Residue replacements in a nanobody against the Stage 0 sporulation protein A homolog

The target is the Stage 0 sporulation protein A homolog from Desulfosporosinus, possibly one domain of it, and the binder is a nanobody.

Target sequence: MPSELILVVDDNAGIRGLLKEVLESKGYKVEIAQNGKEAIEKFHKCVPSVVLLDSRMPGMNGVKVAEILKAVSPELPIIMISSYSEQRDIKIAQEKGFVSYSLTKPFDINEINKLLHTFLFHEVD

Starting nanobody sequence: QVQLVESGGGLVQPGGSLRLSCAASGSGFLILLMGWYRQAPGEQRESVASMPGLRKLKYADSVKGRFTISRDNAKNTVALQMNSLKPEDTAVYYCHAIIFRDDDVEDYWGQGTQVTVSS

This is the structural model for those sequences.
Amino acid sequence: MPSELILVVDDNAGIRGLLKEVLESKGYKVEIAQNGKEAIEKFHKCVPSVVLLDSRMPGMNGVKVAEILKAVSPELPIIMISSYSEQRDIKIAQEKGFVSYSLTKPFDINEINKLLHTFLFHEVD
Amino acid sequence: QVQLVESGGGLVQPGGSLRLSCAASGSGFLILLMGWYRQAPGEQRESVASMPGLRKLKYADSVKGRFTISRDNAKNTVALQMNSLKPEDTAVYYCHAIIFRDDDVEDYWGQGTQVTVSS
């Protein structure tokens, strides 16, 4: 039975570890990346079904990563995770089609689960 | 500087086969996508097959089961095996690549190779 691959991109090891553990417990396959360059390399090796992407990272920022990934895979859902102060820039990225949805830190795990179901499939229980 | 060079086009009868090949020249880049588009006279260029990343395959519905795309990353080449060709496959076929270099991406296109399927 196939499981969906989620790429989690965040420079914070605690956030990467939490998301990996929670999403794997829900049956997803999870790849992690700690920066933009690693995210592009992981995408190159195995194209994910959804990306959870930190907006601020050293070097290549999340909006630039989203732009690059959408250029290759326009239908790829990208959920940006950001601070409140970054919402203007994320709105602009959404209008350009680079970002599918944005969440503000601190985030709710239940909200992430709902978003993943929305983007991957909708199932009636 | 990146250049894409196609080969393998030609004239073939309906039901026949052709294999297109494309090589990307140059260095200092990562190829995030290689693929093939085609354009018949008076029509818009359309995607035929592509490989985003190393293993994902995408095909236009009209060619599924008949065309097979493959990629050799060591040689920066992509090939399109076209079987069971139909007159409606007649078009100029273009190699396409999306290249990652200097923290940005850019599209590259080949010159095109003519494929003609005619009885």

Complex structures were predicted by computer and binding effects were read from the scores of their interfaces, so nothing here was measured. Residues are numbered sequentially along each chain, not by an antibody scheme.

1. The first candidate changed the starting design, which served as the first reference, at two positions: G53Q in CDR2 and I98F in CDR3. It scored far below the reference. G53 had only grazed the target's H44 and V47, while I98 had sat against the target's V72. With both replacements, the model no longer placed the nanobody reliably. Both side chains grew, and the added bulk may have fitted poorly, but the pair cannot be separated.

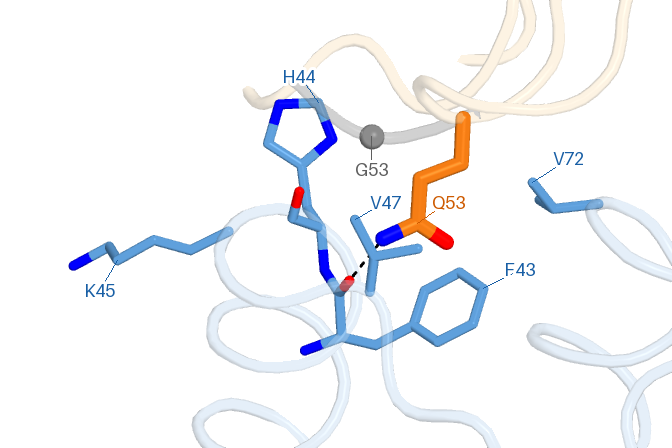
G53Q beside target residues F43, H44, K45, V47 and V72, with the old side chain in gray, the new one in orange and the target's residues in blue. Throughout, dashed lines are the polar contacts of just the one model drawn; a bond that most other predictions lack is treated as absent in the text.

2. The next candidate combined L30T and L33Y in CDR1 with I98W in CDR3. Computed binding went down sharply. In the reference, L30 lay against the target's H44, and L33 and I98 both met its V72. None of these contacts could be confirmed in the new prediction, which had no dependable pose. L30T exchanged a greasy side chain for a smaller polar one, a plausible contributor, though the three replacements were never tested apart here.

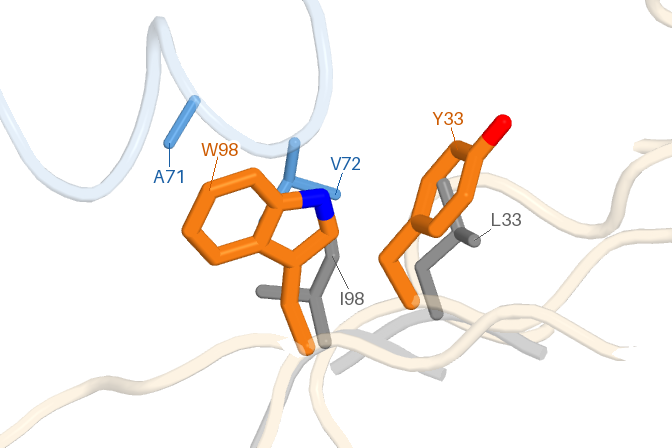
L33Y and I98W, laid onto the earlier design's pose, near target residues A71 and V72.

3. A single replacement followed in CDR3, E106G. The candidate scored below the reference, a plain loss rather than a large one. E106 had no steady contact with the target, and the altered design gave no trustworthy pose to compare. The contacts therefore do not explain the result.

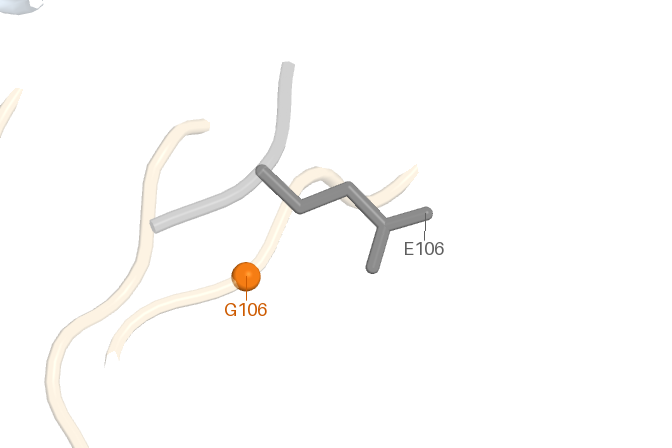
E106G in CDR3, with no target residue close enough to be drawn.

4. This candidate carried L30Y alone, in CDR1. Its score fell far below the reference. L30 had rested against the target's H44, and with tyrosine in its place the prediction lost a reliable arrangement. Since nothing else changed, the loss belongs to this replacement. Tyrosine is larger and carries a polar hydroxyl, so it may not have fitted the space that leucine filled.

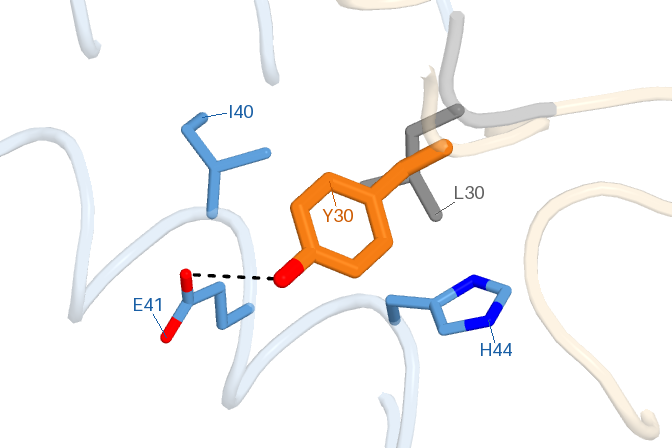
L30Y beside target residues I40, E41 and H44.

5. Three positions changed together: L30H in CDR1, K58Q in CDR2 and D104L in CDR3. Computed binding dropped by a wide margin. L30 had covered the target's H44, K58 had formed a salt bridge with its E75, and D104 had formed one with its K64. Glutamine and leucine carry no charge, so neither salt bridge could survive. That probably contributed, but L30H may have done harm as well, and no dependable pose remained to settle the matter.

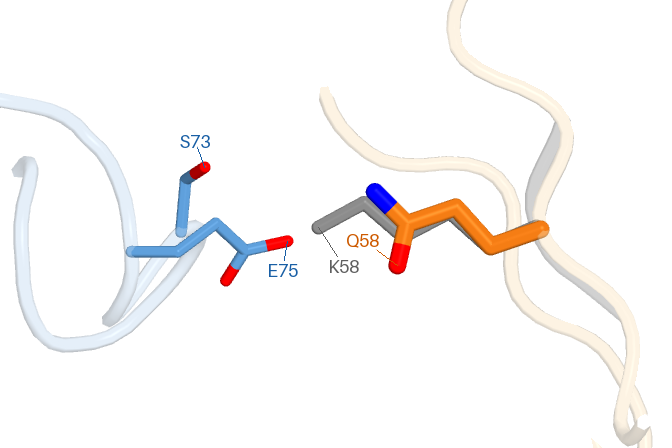
K58Q, laid onto the earlier design's pose, near target residues S73 and E75.

6. One CDR1 residue was replaced here, I31A. The candidate scored above the reference and became the new reference, so A31 was carried forward. I31 had made only a faint contact with the target's H44, and A31 made much the same one. The contacts do not account for the gain; they show only that the larger isoleucine side chain was doing little at the interface.

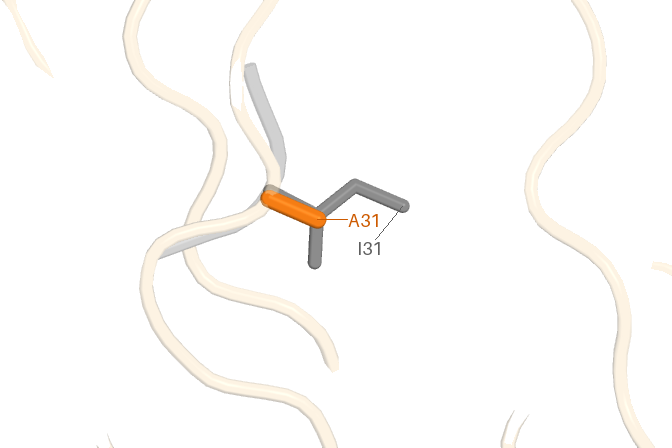
I31A in CDR1, with no target residue close enough to be drawn.

7. On the A31 background, P52I and K56L in CDR2 were joined by V105A in CDR3. The result scored far below the reference. I52 gained contact with the target's F43, V47 and V72, and A105 still touched I68. However, K56 gave up its salt bridge with the target's E75, K58 lost its own bridge to the same residue, and L54 lost both its backbone hydrogen bond and its packing with H44. Removing the charge at K56 may have weakened this side of the interface, though the replacements were not separated.

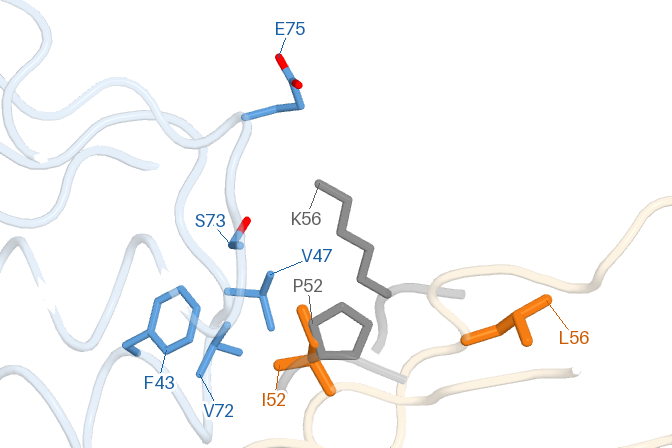
P52I and K56L beside target residues F43, V47, V72, S73 and E75.

8. L30Y in CDR1 was paired with F100P in CDR3. Again the score fell far below the reference. L30 now lay against both E41 and H44 of the target, while F100 filled a greasy patch made by I40, M60 and I68. No reliable pose came back. L30Y had already been costly by itself on the earlier reference, so the harm due to F100P remains unknown, although proline lacks the aromatic ring that covered that patch.

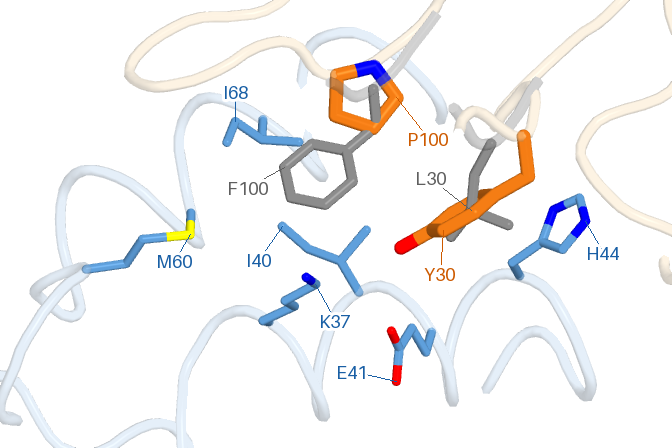
L30Y and F100P, laid onto the earlier design's pose, near target residues K37, I40, E41, H44, M60 and I68.

9. G53H, in CDR2, was the only replacement in this candidate. Computed binding went far down. Locally the histidine looked productive: its side chain hydrogen-bonded to the backbone of the target's F43 and C46 and lay against F43, C46 and V47. Elsewhere, L33 lost V72, L54 lost its backbone hydrogen bond with H44, and K58 lost its salt bridge with E75. The likely reason is size, since a histidine needs room where glycine had no side chain.

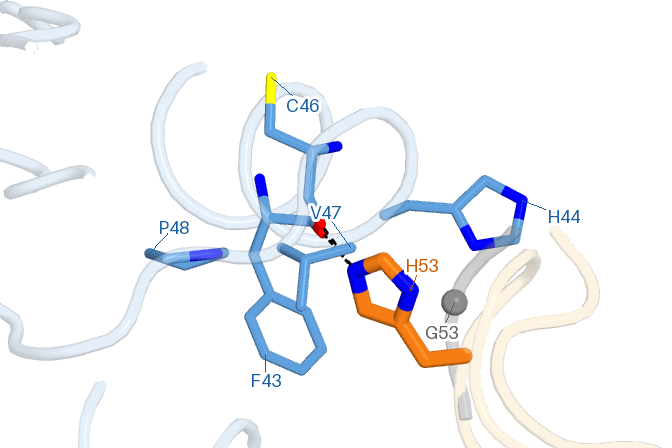
G53H beside target residues F43, H44, C46, V47 and P48.

10. This candidate brought together L30Y and A31Q in CDR1 and I98L in CDR3. It landed far below the reference. The residues replaced had met E41 and H44 (L30), grazed H44 (A31) and covered V72 (I98) on the target, and the new prediction held none of them dependably. L30Y alone had produced a similar loss earlier and could account for much of this one. The effects of A31Q and I98L stay open.

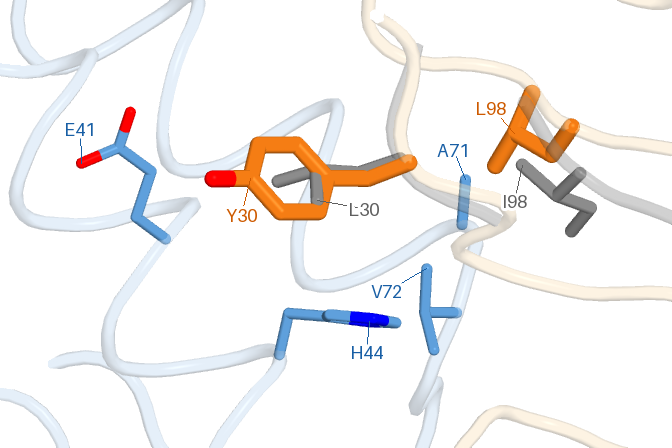
L30Y and I98L beside target residues E41, H44, A71 and V72.

11. A31L in CDR1 was combined with V105Y in CDR3. The score was essentially level with the reference, which was kept. L31 formed a backbone hydrogen bond to the target's H44, and Y105 widened the old contact with I68 to include E67 and A71. Those additions brought no computed gain. The larger aromatic side chain was apparently tolerated at position 105, at least in this pairing.

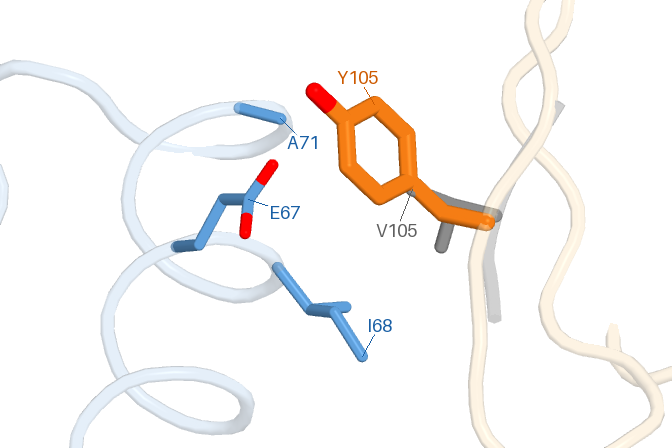
V105Y beside target residues E67, I68 and A71.

12. D103Q, in CDR3, was tested alone. The candidate scored below the reference. Both D103 and Q103 lay against the target's M60, so the listed contact was unchanged. What did change was charge: glutamine lacks aspartate's negative charge, which may have been useful near a target surface that includes the positive K64.

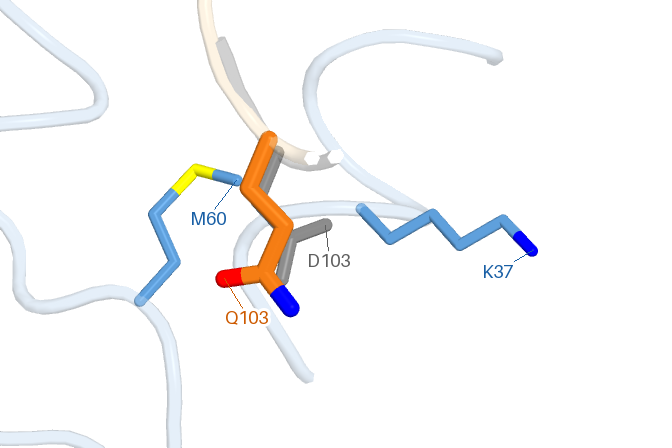
D103Q beside target residues K37 and M60.

13. P52I in CDR2 was introduced with E106G in CDR3. Computed binding went up, and both replacements passed into the new reference. P52 had only grazed the target's V47 and V72, whereas I52 lay firmly against F43, and nearby R55 gained contact with C46 and V47. Position 106 still had no steady contact. Isoleucine's greasy side chain suits the aromatic F43, a plausible source of the gain, but the credit belongs to the pair. E106G alone had scored lower on the starting design.

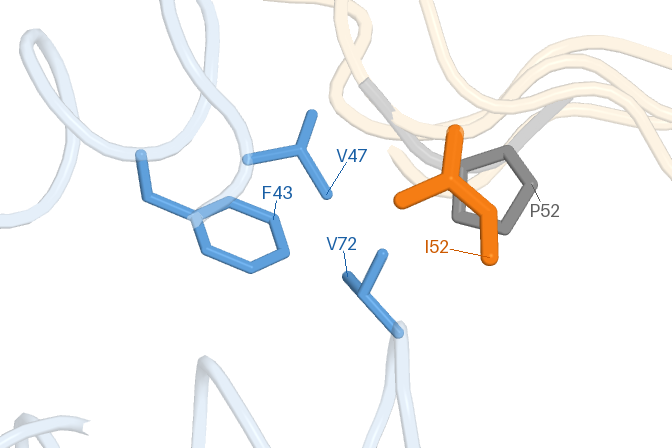
P52I beside target residues F43, V47 and V72.

14. L54V in CDR2 was combined with F100E and V105I in CDR3. The score fell far below the reference. L54 had made a backbone hydrogen bond with the target's H44 and lain against H44 and K45; F100 had covered I40, M60 and I68; V105 had touched I68. The new pose was unreliable throughout. F100E placed a negative charge where an aromatic ring had met greasy residues, a likely but unproven cause.

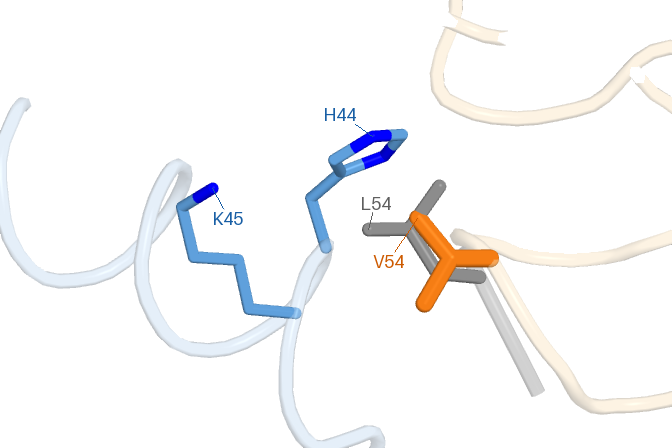
L54V beside target residues H44 and K45.

15. The replacements here were L32K in CDR1 and D103E in CDR3. Computed binding went down by a large amount. L32 had sat among I40, H44 and V72 of the target, and D103 had touched M60, but neither contact could be trusted afterward. Lysine's positive charge is poorly matched to I40 and V72, which may explain much of the loss. D103E was not isolated.

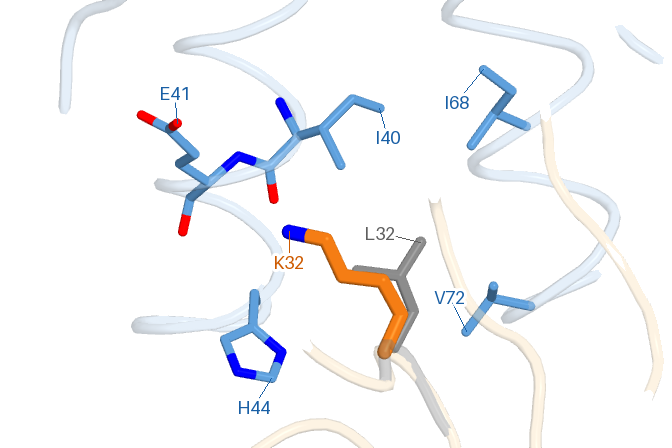
L32K, laid onto the earlier design's pose, near target residues I40, E41, H44, I68 and V72.

16. R55H in CDR2 was joined by V105A and D107N in CDR3. The candidate scored above the reference and replaced it, with all three changes carried forward. H55 gave up R55's contacts with the target's C46 and V47 for a faint one with K45. A105 kept hold of I68 despite its smaller size, and position 107 had no steady contact before or after. A31 gained a backbone hydrogen bond to H44. These contacts give no clear cause for the gain, which belongs to the three together.

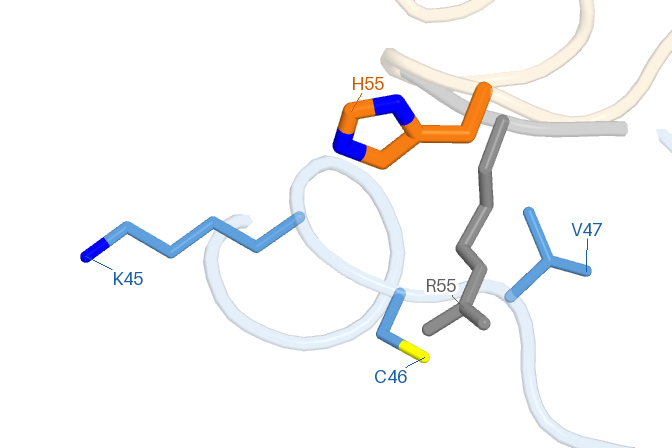
R55H beside target residues K45, C46 and V47.

17. L32I in CDR1 was combined with I98M and D104F in CDR3. This set scored below the reference. I32 kept V72 of the target but lost I40 and H44. M98 added A71 to V72, and I52 also reached V72. F104 only brushed K64, and A31 lost its backbone hydrogen bond to H44. The uncharged phenylalanine could not keep D104's salt bridge with K64, which probably contributed to the decline.

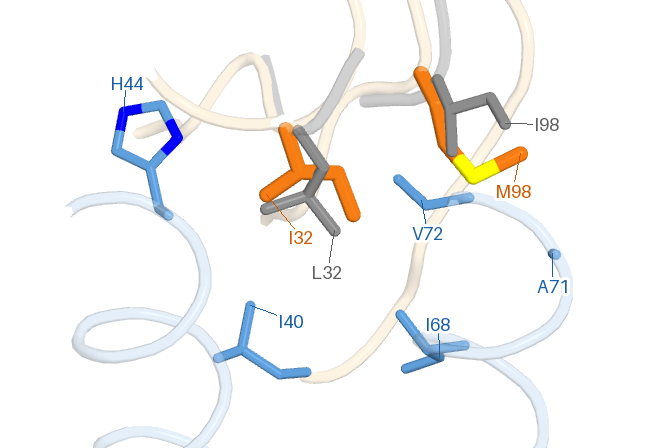
L32I and I98M beside target residues I40, H44, I68, A71 and V72.

18. L33K, in CDR1, stood alone. It scored about the same as the reference, which was retained. L33 had lain against the target's V72, and K33 made only a weak contact there. The even result suggests that this position does not depend strongly on a greasy side chain.

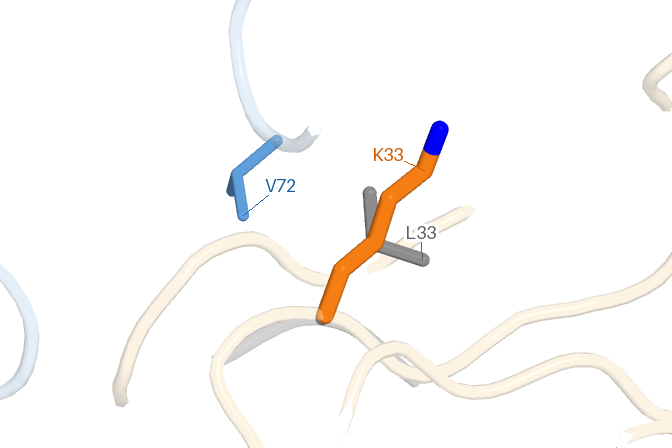
L33K beside target residue V72.

The overall best was therefore the reference set by candidate 16, carrying I31A, P52I, R55H, V105A, E106G and D107N. It scored far above the starting design, with a confidently predicted interface.

Final nanobody sequence: QVQLVESGGGLVQPGGSLRLSCAASGSGFLALLMGWYRQAPGEQRESVASMIGLHKLKYADSVKGRFTISRDNAKNTVALQMNSLKPEDTAVYYCHAIIFRDDDAGNYWGQGTQVTVSS

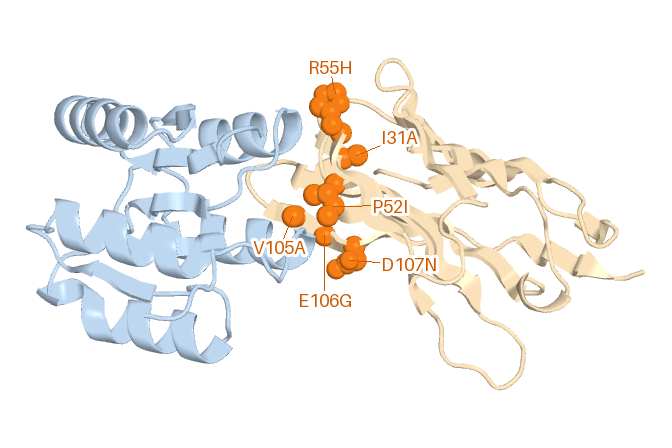
The whole final complex, with the target in pale blue, the binder in pale orange, and the side chains that differ from the start as orange spheres.

Taken together, the predictions favor a binder that covers the target's greasy surface while answering its charge at the edge. In CDR1, L30 beside E41 and H44 is the clearest requirement: tyrosine alone was very costly, and threonine and histidine appeared only in failing combinations. L32 should probably stay greasy to meet I40, H44 and V72, since lysine and isoleucine both came in losing sets. Position 31 does well with a small alanine, and position 33 accepts lysine.

In CDR2, G53 is best left without a side chain: histidine alone lost heavily even while making new contacts. I52 is favored against F43 and V47, though it rose only alongside E106G and also appeared in a losing set. L54, with its backbone hydrogen bond to H44, is worth keeping, although its one replacement was not isolated. The salt bridge to E75 is absent from the final interface, so it does not appear essential.

In CDR3, F100 offers an aromatic ring to I40, M60 and I68, and I98 a greasy side chain to V72; every replacement at either position belonged to a losing set, so keeping them is prudent rather than proven. D104 suits K64 by charge, with the same caution, and D103 is better kept, since glutamine alone scored lower. Position 105 needs only modest contact with I68, where alanine sufficed. The main things to avoid are bulk at position 53, tyrosine at position 30, and, more tentatively, charge placed against the greasy patch. New local contacts are no guarantee of a better computed result if the rest of the interface gives way.